The target is a PH domain-containing protein from Mucilaginibacter.

Target sequence: MHLYTFIMDYKGGTYISQAEAADEQEAMIRWIENLETSEIKGFSKSDKRKIIKLGFSDDDKAIQITGMQNVWYFNARTKKGFAGINIIKTDK

Starting binder sequence: QEQIVARLRRSLVEALVNDPDLTLEEFEGQARDGIRSMKANFNLSEDAIRRMEEIAEDGAEEFVRLHQ

Structure prediction before any mutation:
């Protein structure tokens, strides 16, 4: 199990959270399942449920940032906006 | 570069198909935010950026057609 840090840029705000998972793909699932939407303007519980229901297919897998180790990017969408998310493996 | 352009295209197609209540302004905002986000995270060629801008413009045109 590894610790992953998520940095979401969404509608002008920055939202940081963490999840433990075996790899970055599992971490994405843990991230959305545990996301606290009440503190994120324009990101509803309905948006969260839709992202969970859709899941992350092969075409939605995190993309490693060119020239970096342990840093990825993925995107998600709500009814109200586009979210860009970085994943960082934060090992002890 | 092709993977990033494809990610944007897919995101905007999903917006067109799955969010019928979306306004044109919201669609264009998502496109703009997506391009900005991807430019900030990847060293994209001018050609890739132009292609993403074309995808956004084509998407906005399709949005208008679908809502008339």
């Amino acid at each position: 199990m590894h610790l992953y840090t998520f940095i979401m840029d969404y509608k002008g705000g920055t939202y940081i959270s963490q999840a433990e998972a075996a790899d970055e793909q599992e971490a994405m699932i843990r991230w959305i399942e545990n996301l606290e939407t009440s503190e994120i303007k324009g990101f509803s519980k309905s948006d969260k449920r839709k992202i969970i229901k859709l899941g992350f297919s092969d075409d939605d897998k995190a993309i490693q940032i060119t020239g970096m180790q342990n840093v990825w990017y993925f995107n998600a969408r709500t009814k109200k906006g586009f979210a860009g998310i970085n994943i960082i493996k934060t090992d002890k | 570069q092709e993977q990033i352009v494809a990610r944007l295209r897919r995101s905007l197609v999903e917006a067109l198909v799955n969010d019928p209540d979306l306004t044109l302004e919201e669609f264009e905002g998502q496109a703009r935010d997506g391009i900005r986000s991807m430019k900030a995270n990847f060293n994209l060629s001018e050609d890739a950026i132009r292609r993403m801008e074309e995808i956004a413009e084509d998407g906005a045109e399709e949005f208008v057609r679908l809502h008339q």

All structures and binding effects here are computed predictions that only experiments could confirm.

## Mutant 1

Q: What does E14R, a charge reversal in the binder's first helix, do?

A: Predicted affinity increases. Binder E14 holds its negative charge near target D60 and makes a backbone hydrogen bond with target R77. R14 gives up that bond, but forms a salt bridge with D60 and rests against target L54. Turning repulsion into attraction probably explains the gain. E14R enters the working design.

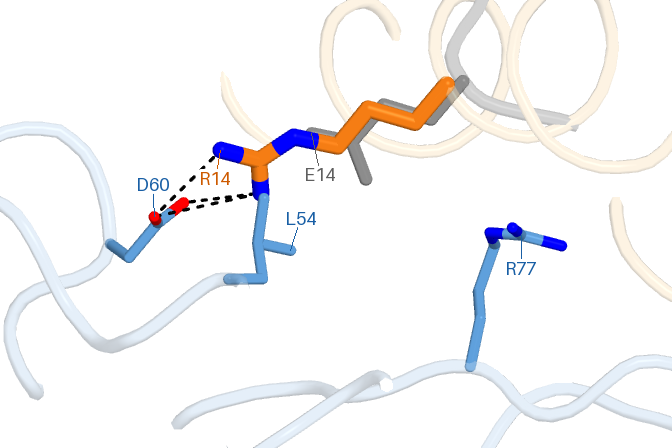
E14R with target L54, D60 and R77, showing the old side chain in gray, the new one in orange and target residues in blue. Dashes in these pictures mark polar contacts in a single prediction; the description keeps to bonds found in a majority of the models.

## Mutant 2

Q: How does A15W+D19K, in the first helix and the following loop, fare?

A: The pair is predicted to be severely damaging and is dropped. Binder W15 lies against target R77, as alanine does, while K19 loses the aspartate's salt bridge to R77 and finds no lasting partner. A positive side chain plausibly suits this arginine poorly, though the bulky tryptophan may share the blame.

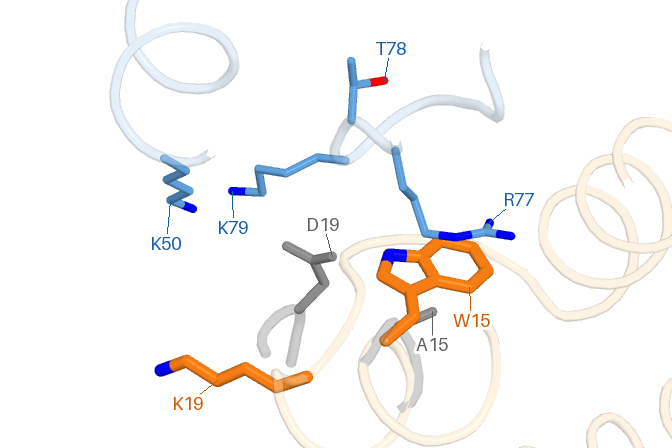
A15W+D19K beside target R77, T78 and K79.

## Mutant 3

Q: What happens when S11F+D33M puts a hydrophobic residue in each helix?

A: Predicted affinity decreases, so neither is kept. Binder F11 replaces a backbone hydrogen bond to target R77 with packing against R77 and F82. M33, like the aspartate, only grazes target F82. Hydrogen bonds from binder R10 to target S57 and from binder Q30 to target R77 disappear, perhaps outweighing the added packing.

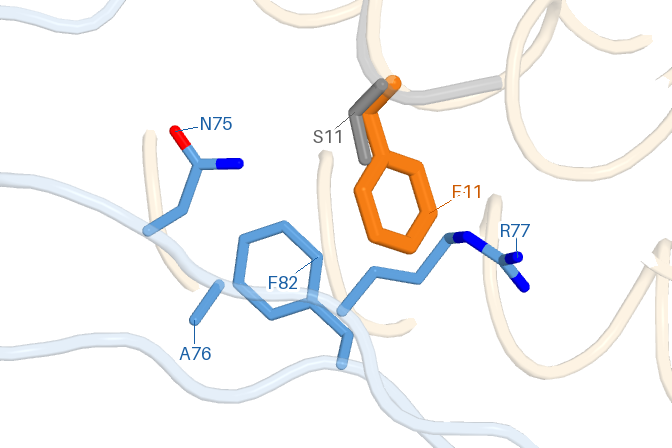
S11F with target N75, R77 and F82.

## Mutant 4

Q: R7Y+D21L removes a charge from the first helix and another from the loop. What follows?

A: Predicted affinity decreases sharply, and the working design stands. Binder R7 hydrogen-bonds to the backbone of target D59 and K61. Y7 instead bonds to the backbone of target N75 and lies against I63, Y73, F74 and N75, while binder R10 loses its salt bridges to target D59 and D60. Binder L21 gains a backbone hydrogen bond to target K79. The weakened hold on the acidic pair is a likely cause, though neither substitution is tested alone.

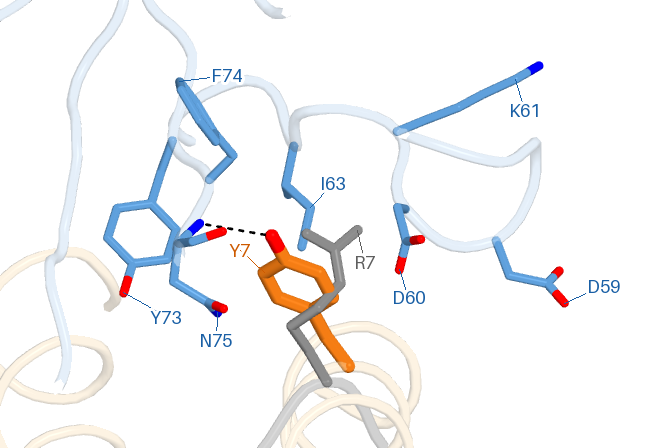
R7Y among target D59, K61, I63, Y73 and N75.

## Mutant 5

Q: What comes of replacing two first-helix arginines with R7H+R10E?

A: The combination is predicted to be highly damaging and is discarded. Binder H7 hydrogen-bonds to target N75 and the D59 backbone, but no longer reaches K61 or I63. Binder E10 loses the salt bridges to target D59 and D60 and the hydrogen bond to S57. It also sets a negative charge beside D59, where repulsion is expected.

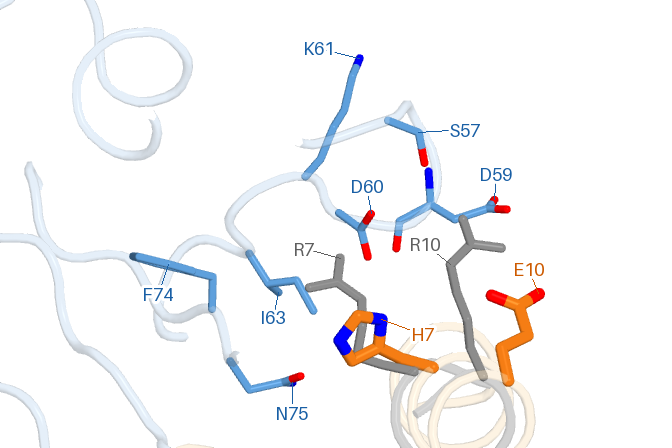
R7H+R10E with target S57, D59, D60, K61 and N75.

## Mutant 6

Q: What does a single acidic substitution, R10D, do in this helix?

A: Predicted affinity decreases, so arginine stays. Binder D10 exchanges two salt bridges and a hydrogen bond for a like-charge encounter with target D59, and binder R14 slips off target L54. Lost attraction, new repulsion or both could be responsible.

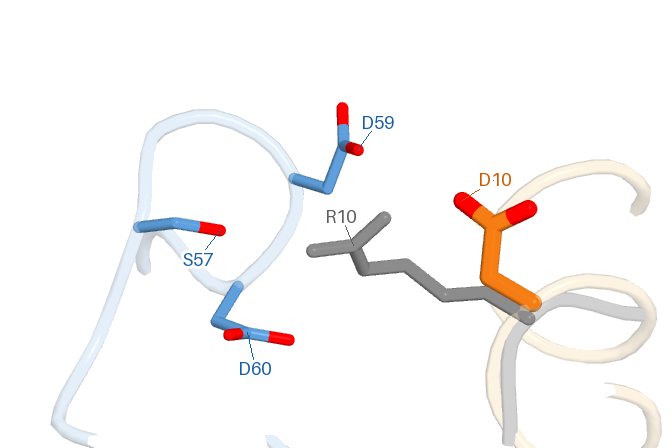
R10D near target S57, D59 and D60.

## Mutant 7

Q: How does the small, neutral replacement R10A compare with the working design?

A: It too is predicted to be damaging and is set aside. Binder A10 makes no stable target contact, while binder R14 leaves target L54 and adds a salt bridge to target D59. Since alanine brings no repulsion, the arginine's own interactions appear to matter.

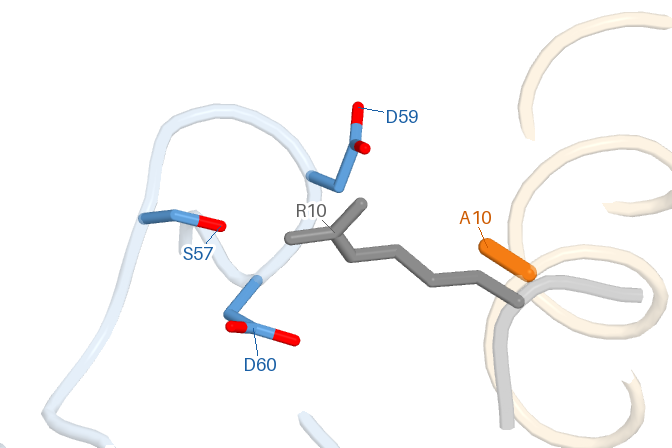
R10A near target S57, D59 and D60.

## Mutant 8

Q: What is the effect of I4Y+D19T, early in the first helix and in the loop?

A: Predicted affinity decreases, and both are dropped. Binder Y4 touches target I63, as isoleucine does. Binder T19 meets target K79, but offers target R77 a hydrogen bond in place of a salt bridge. Binder R10 also loses its bridge to target D59. Weaker charge pairing may explain the result, though the two substitutions cannot be separated.

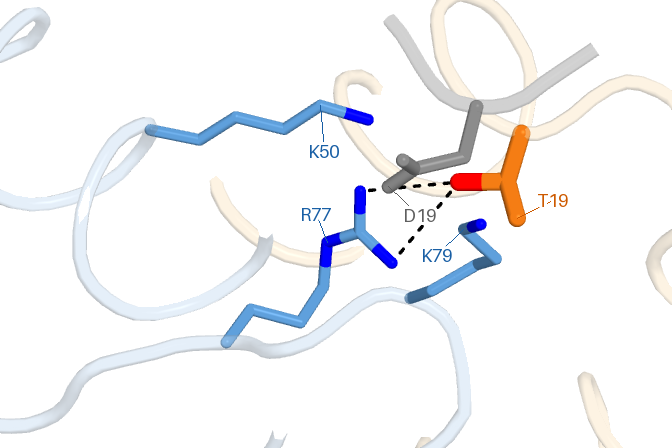
D19T with target K50, R77 and K79.

## Mutant 9

Q: S11V+Q30I swaps a polar residue in each helix for a branched hydrophobic one. How does it fare?

A: The pair is predicted to be advantageous. Binder V11 trades a backbone hydrogen bond to target R77 for contact with the ring of target F82. Binder I30 gives up glutamine's hydrogen bonds to target R77 and the T78 and K79 backbone, settling against R77, K80 and G81. Arginine and lysine have long hydrocarbon stems, which may make this patch hospitable to nonpolar side chains. Both substitutions join the working design, their separate contributions unknown.

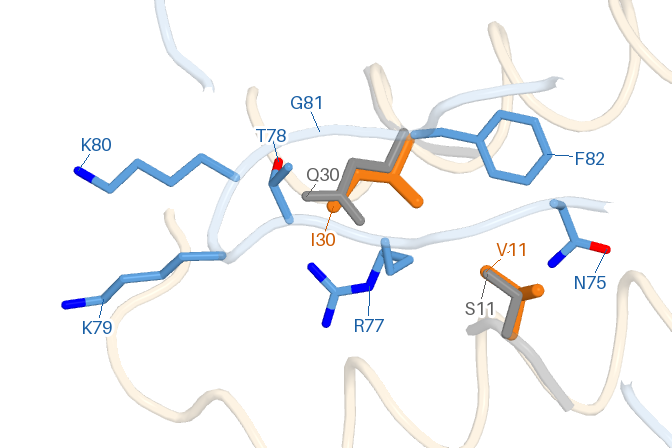
S11V+Q30I with target R77, K80, G81 and F82.

## Mutant 10

Q: What does Q3R do near the start of the first helix?

A: It is predicted to be tolerated, with essentially no change. Either binder side chain leans on target I63, and the added charge finds no salt-bridge partner. The working design keeps Q3.

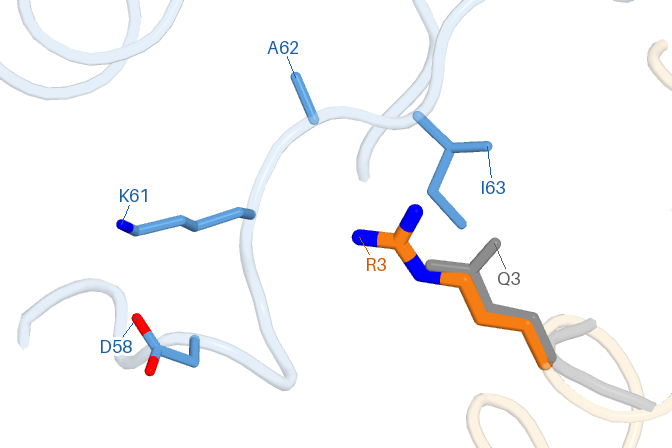
Q3R beside target D58, K61 and I63.

## Mutant 11

Q: What happens when I4A+V11S shrinks two side chains in the first helix?

A: Predicted affinity decreases, so I4 and V11 remain. Binder A4 falls short of target I63, although binder S11 still touches target F82. Binder R7, R10 and N41 also lose contacts, with target N75, S57 and I65 respectively. Reduced hydrophobic burial at either substituted position is a reasonable explanation.

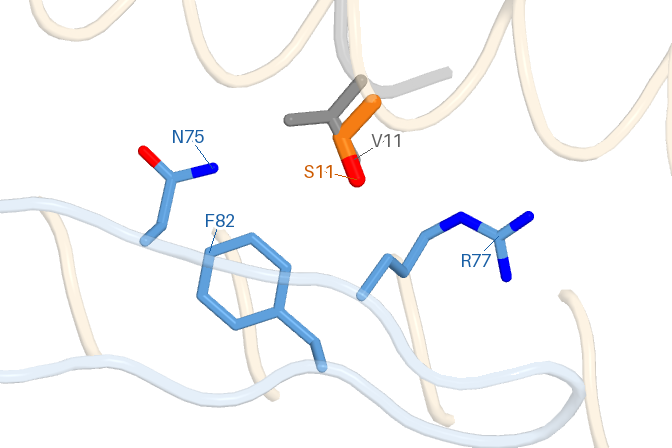
V11S with target N75, R77 and F82.

## Mutant 12

Q: What about Q1M+E2D, at the binder's N-terminus?

A: Predicted affinity increases, and both substitutions are carried forward. Neither position has a persistent contact with the target before or after, so the contacts do not explain the gain.

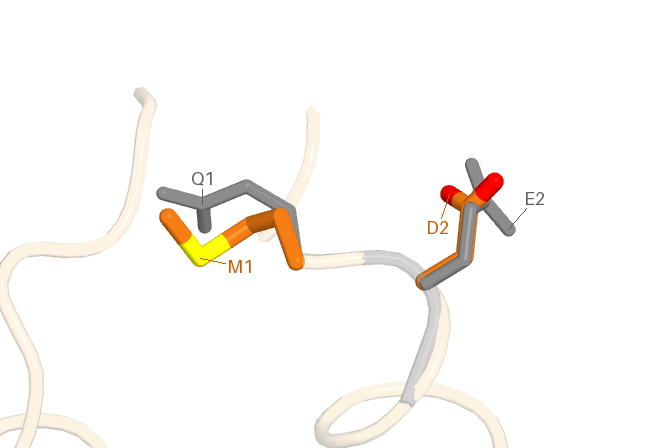
Q1M+E2D, with no target residue near enough to draw.

## Mutant 13

Q: How does G34F+F42L, in the second helix and the loop after it, turn out?

A: A large decrease in predicted affinity rules it out. Binder F42 nestles against target I63, I65 and Y73, whereas L42 merely brushes I63. Binder F34 makes fuller contact with target F82 than glycine does, but binder Q3 loses target I63 and binder R7 loses target N75. The cost could come from lost aromatic packing at 42, added bulk at 34 or both.

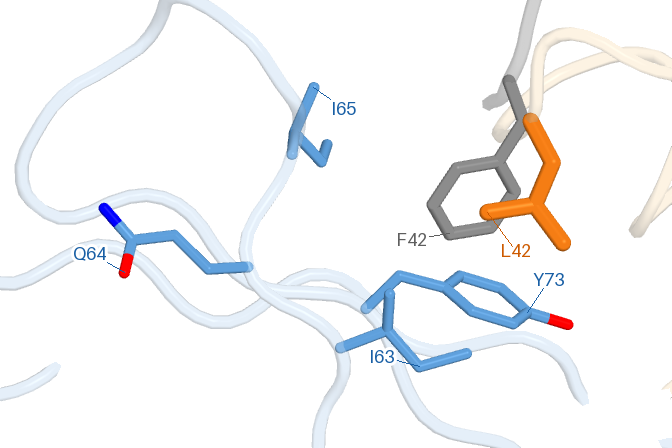
F42L beside target I63, I65 and Y73.

## Mutant 14

Q: V11I+G34E enlarges a residue in each helix. What results?

A: This is predicted to be strongly damaging and is not adopted. Binder I11 keeps valine's partners, target R77 and F82, while binder E34 presses against F82. Binder R7 again loses target N75, and binder R10 loses its bond to target S57. Both mutants that replace G34 fare badly, hinting that space there is tight, but each carries a second substitution.

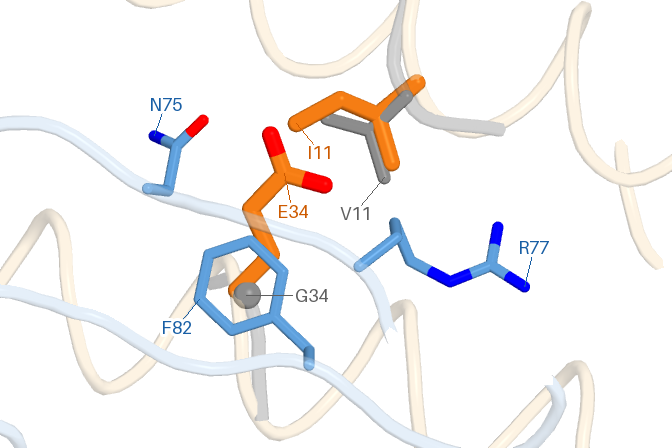
V11I+G34E with target N75, R77 and F82.

## Mutant 15

Q: What does lengthening an acidic loop residue with D19E do?

A: Predicted affinity is about unchanged, and D19 stays. Binder E19 preserves the salt bridge to target R77 and adds packing against R77 and K79. Together with the lysine and threonine mutants, this suggests that charge matters more here than length.

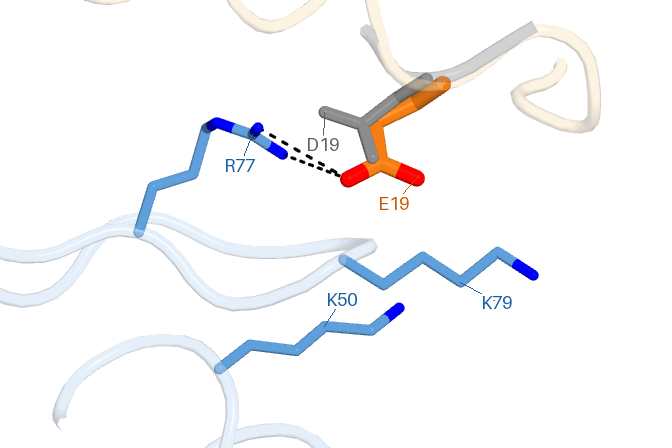
D19E with target K50, R77 and K79.

## Mutant 16

Q: How does the first-helix substitution R7H behave on its own?

A: Predicted affinity decreases, so R7 is retained. Binder H7 keeps a hydrogen bond and packing with target N75, but loses the backbone bonds to D59 and K61 and the contacts with D60 and I63. Binder R10 also loses its salt bridges, as in the mutant carrying Y7. The long arginine may therefore both grip the target and help position its neighbor.

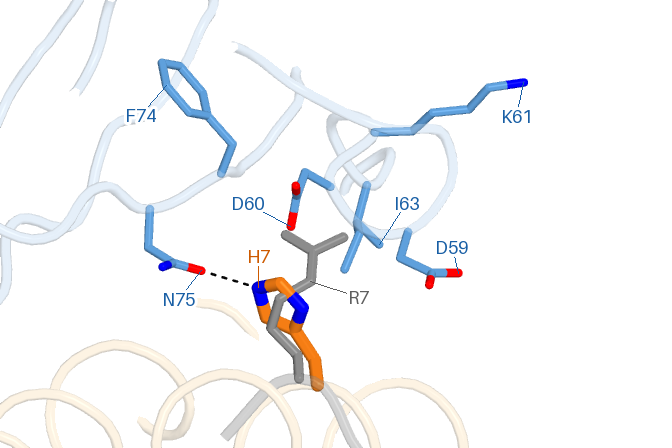
R7H among target D59, D60, K61, I63 and N75.

## The resulting design

The best design is mutant 12, which carries Q1M+E2D+S11V+E14R+Q30I and has much higher predicted affinity than the starting binder.

Final binder sequence: MDQIVARLRRVLVRALVNDPDLTLEEFEGIARDGIRSMKANFNLSEDAIRRMEEIAEDGAEEFVRLHQ

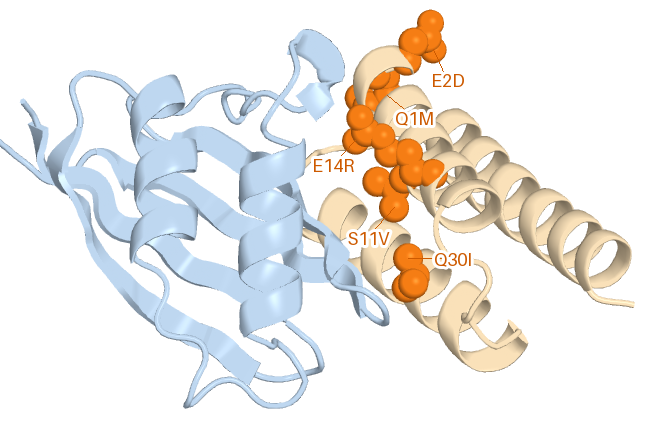
The whole final complex, with the target pale blue, the binder pale orange and side chains that differ from the start as orange spheres.

## What the target wants

The predictions favor arginines at binder positions 7, 10 and 14, facing the acidic patch around target D59 and D60. Each is supported by a single substitution. Across from the target's basic stretch, they favor an acid at binder 19 to pair with target R77, with aspartate and glutamate about equal. Binder D21 and E26 add modelled salt bridges to target K79 and K80.

They also favor hydrophobic packing, though this evidence comes from paired substitutions: binder V11 against target R77 and F82, binder I30 against target R77, K80 and G81, and binder F42 against target I63, I65 and Y73. Binder S37, M38 and N41 contact target Y73 in the model but remain untested.

The predictions argue against acids facing target D59 and D60, and against shortening binder R7 or R10. More tentatively, they disfavor removing the binder's negative charge at 19, shrinking F42 or putting a large side chain in place of G34.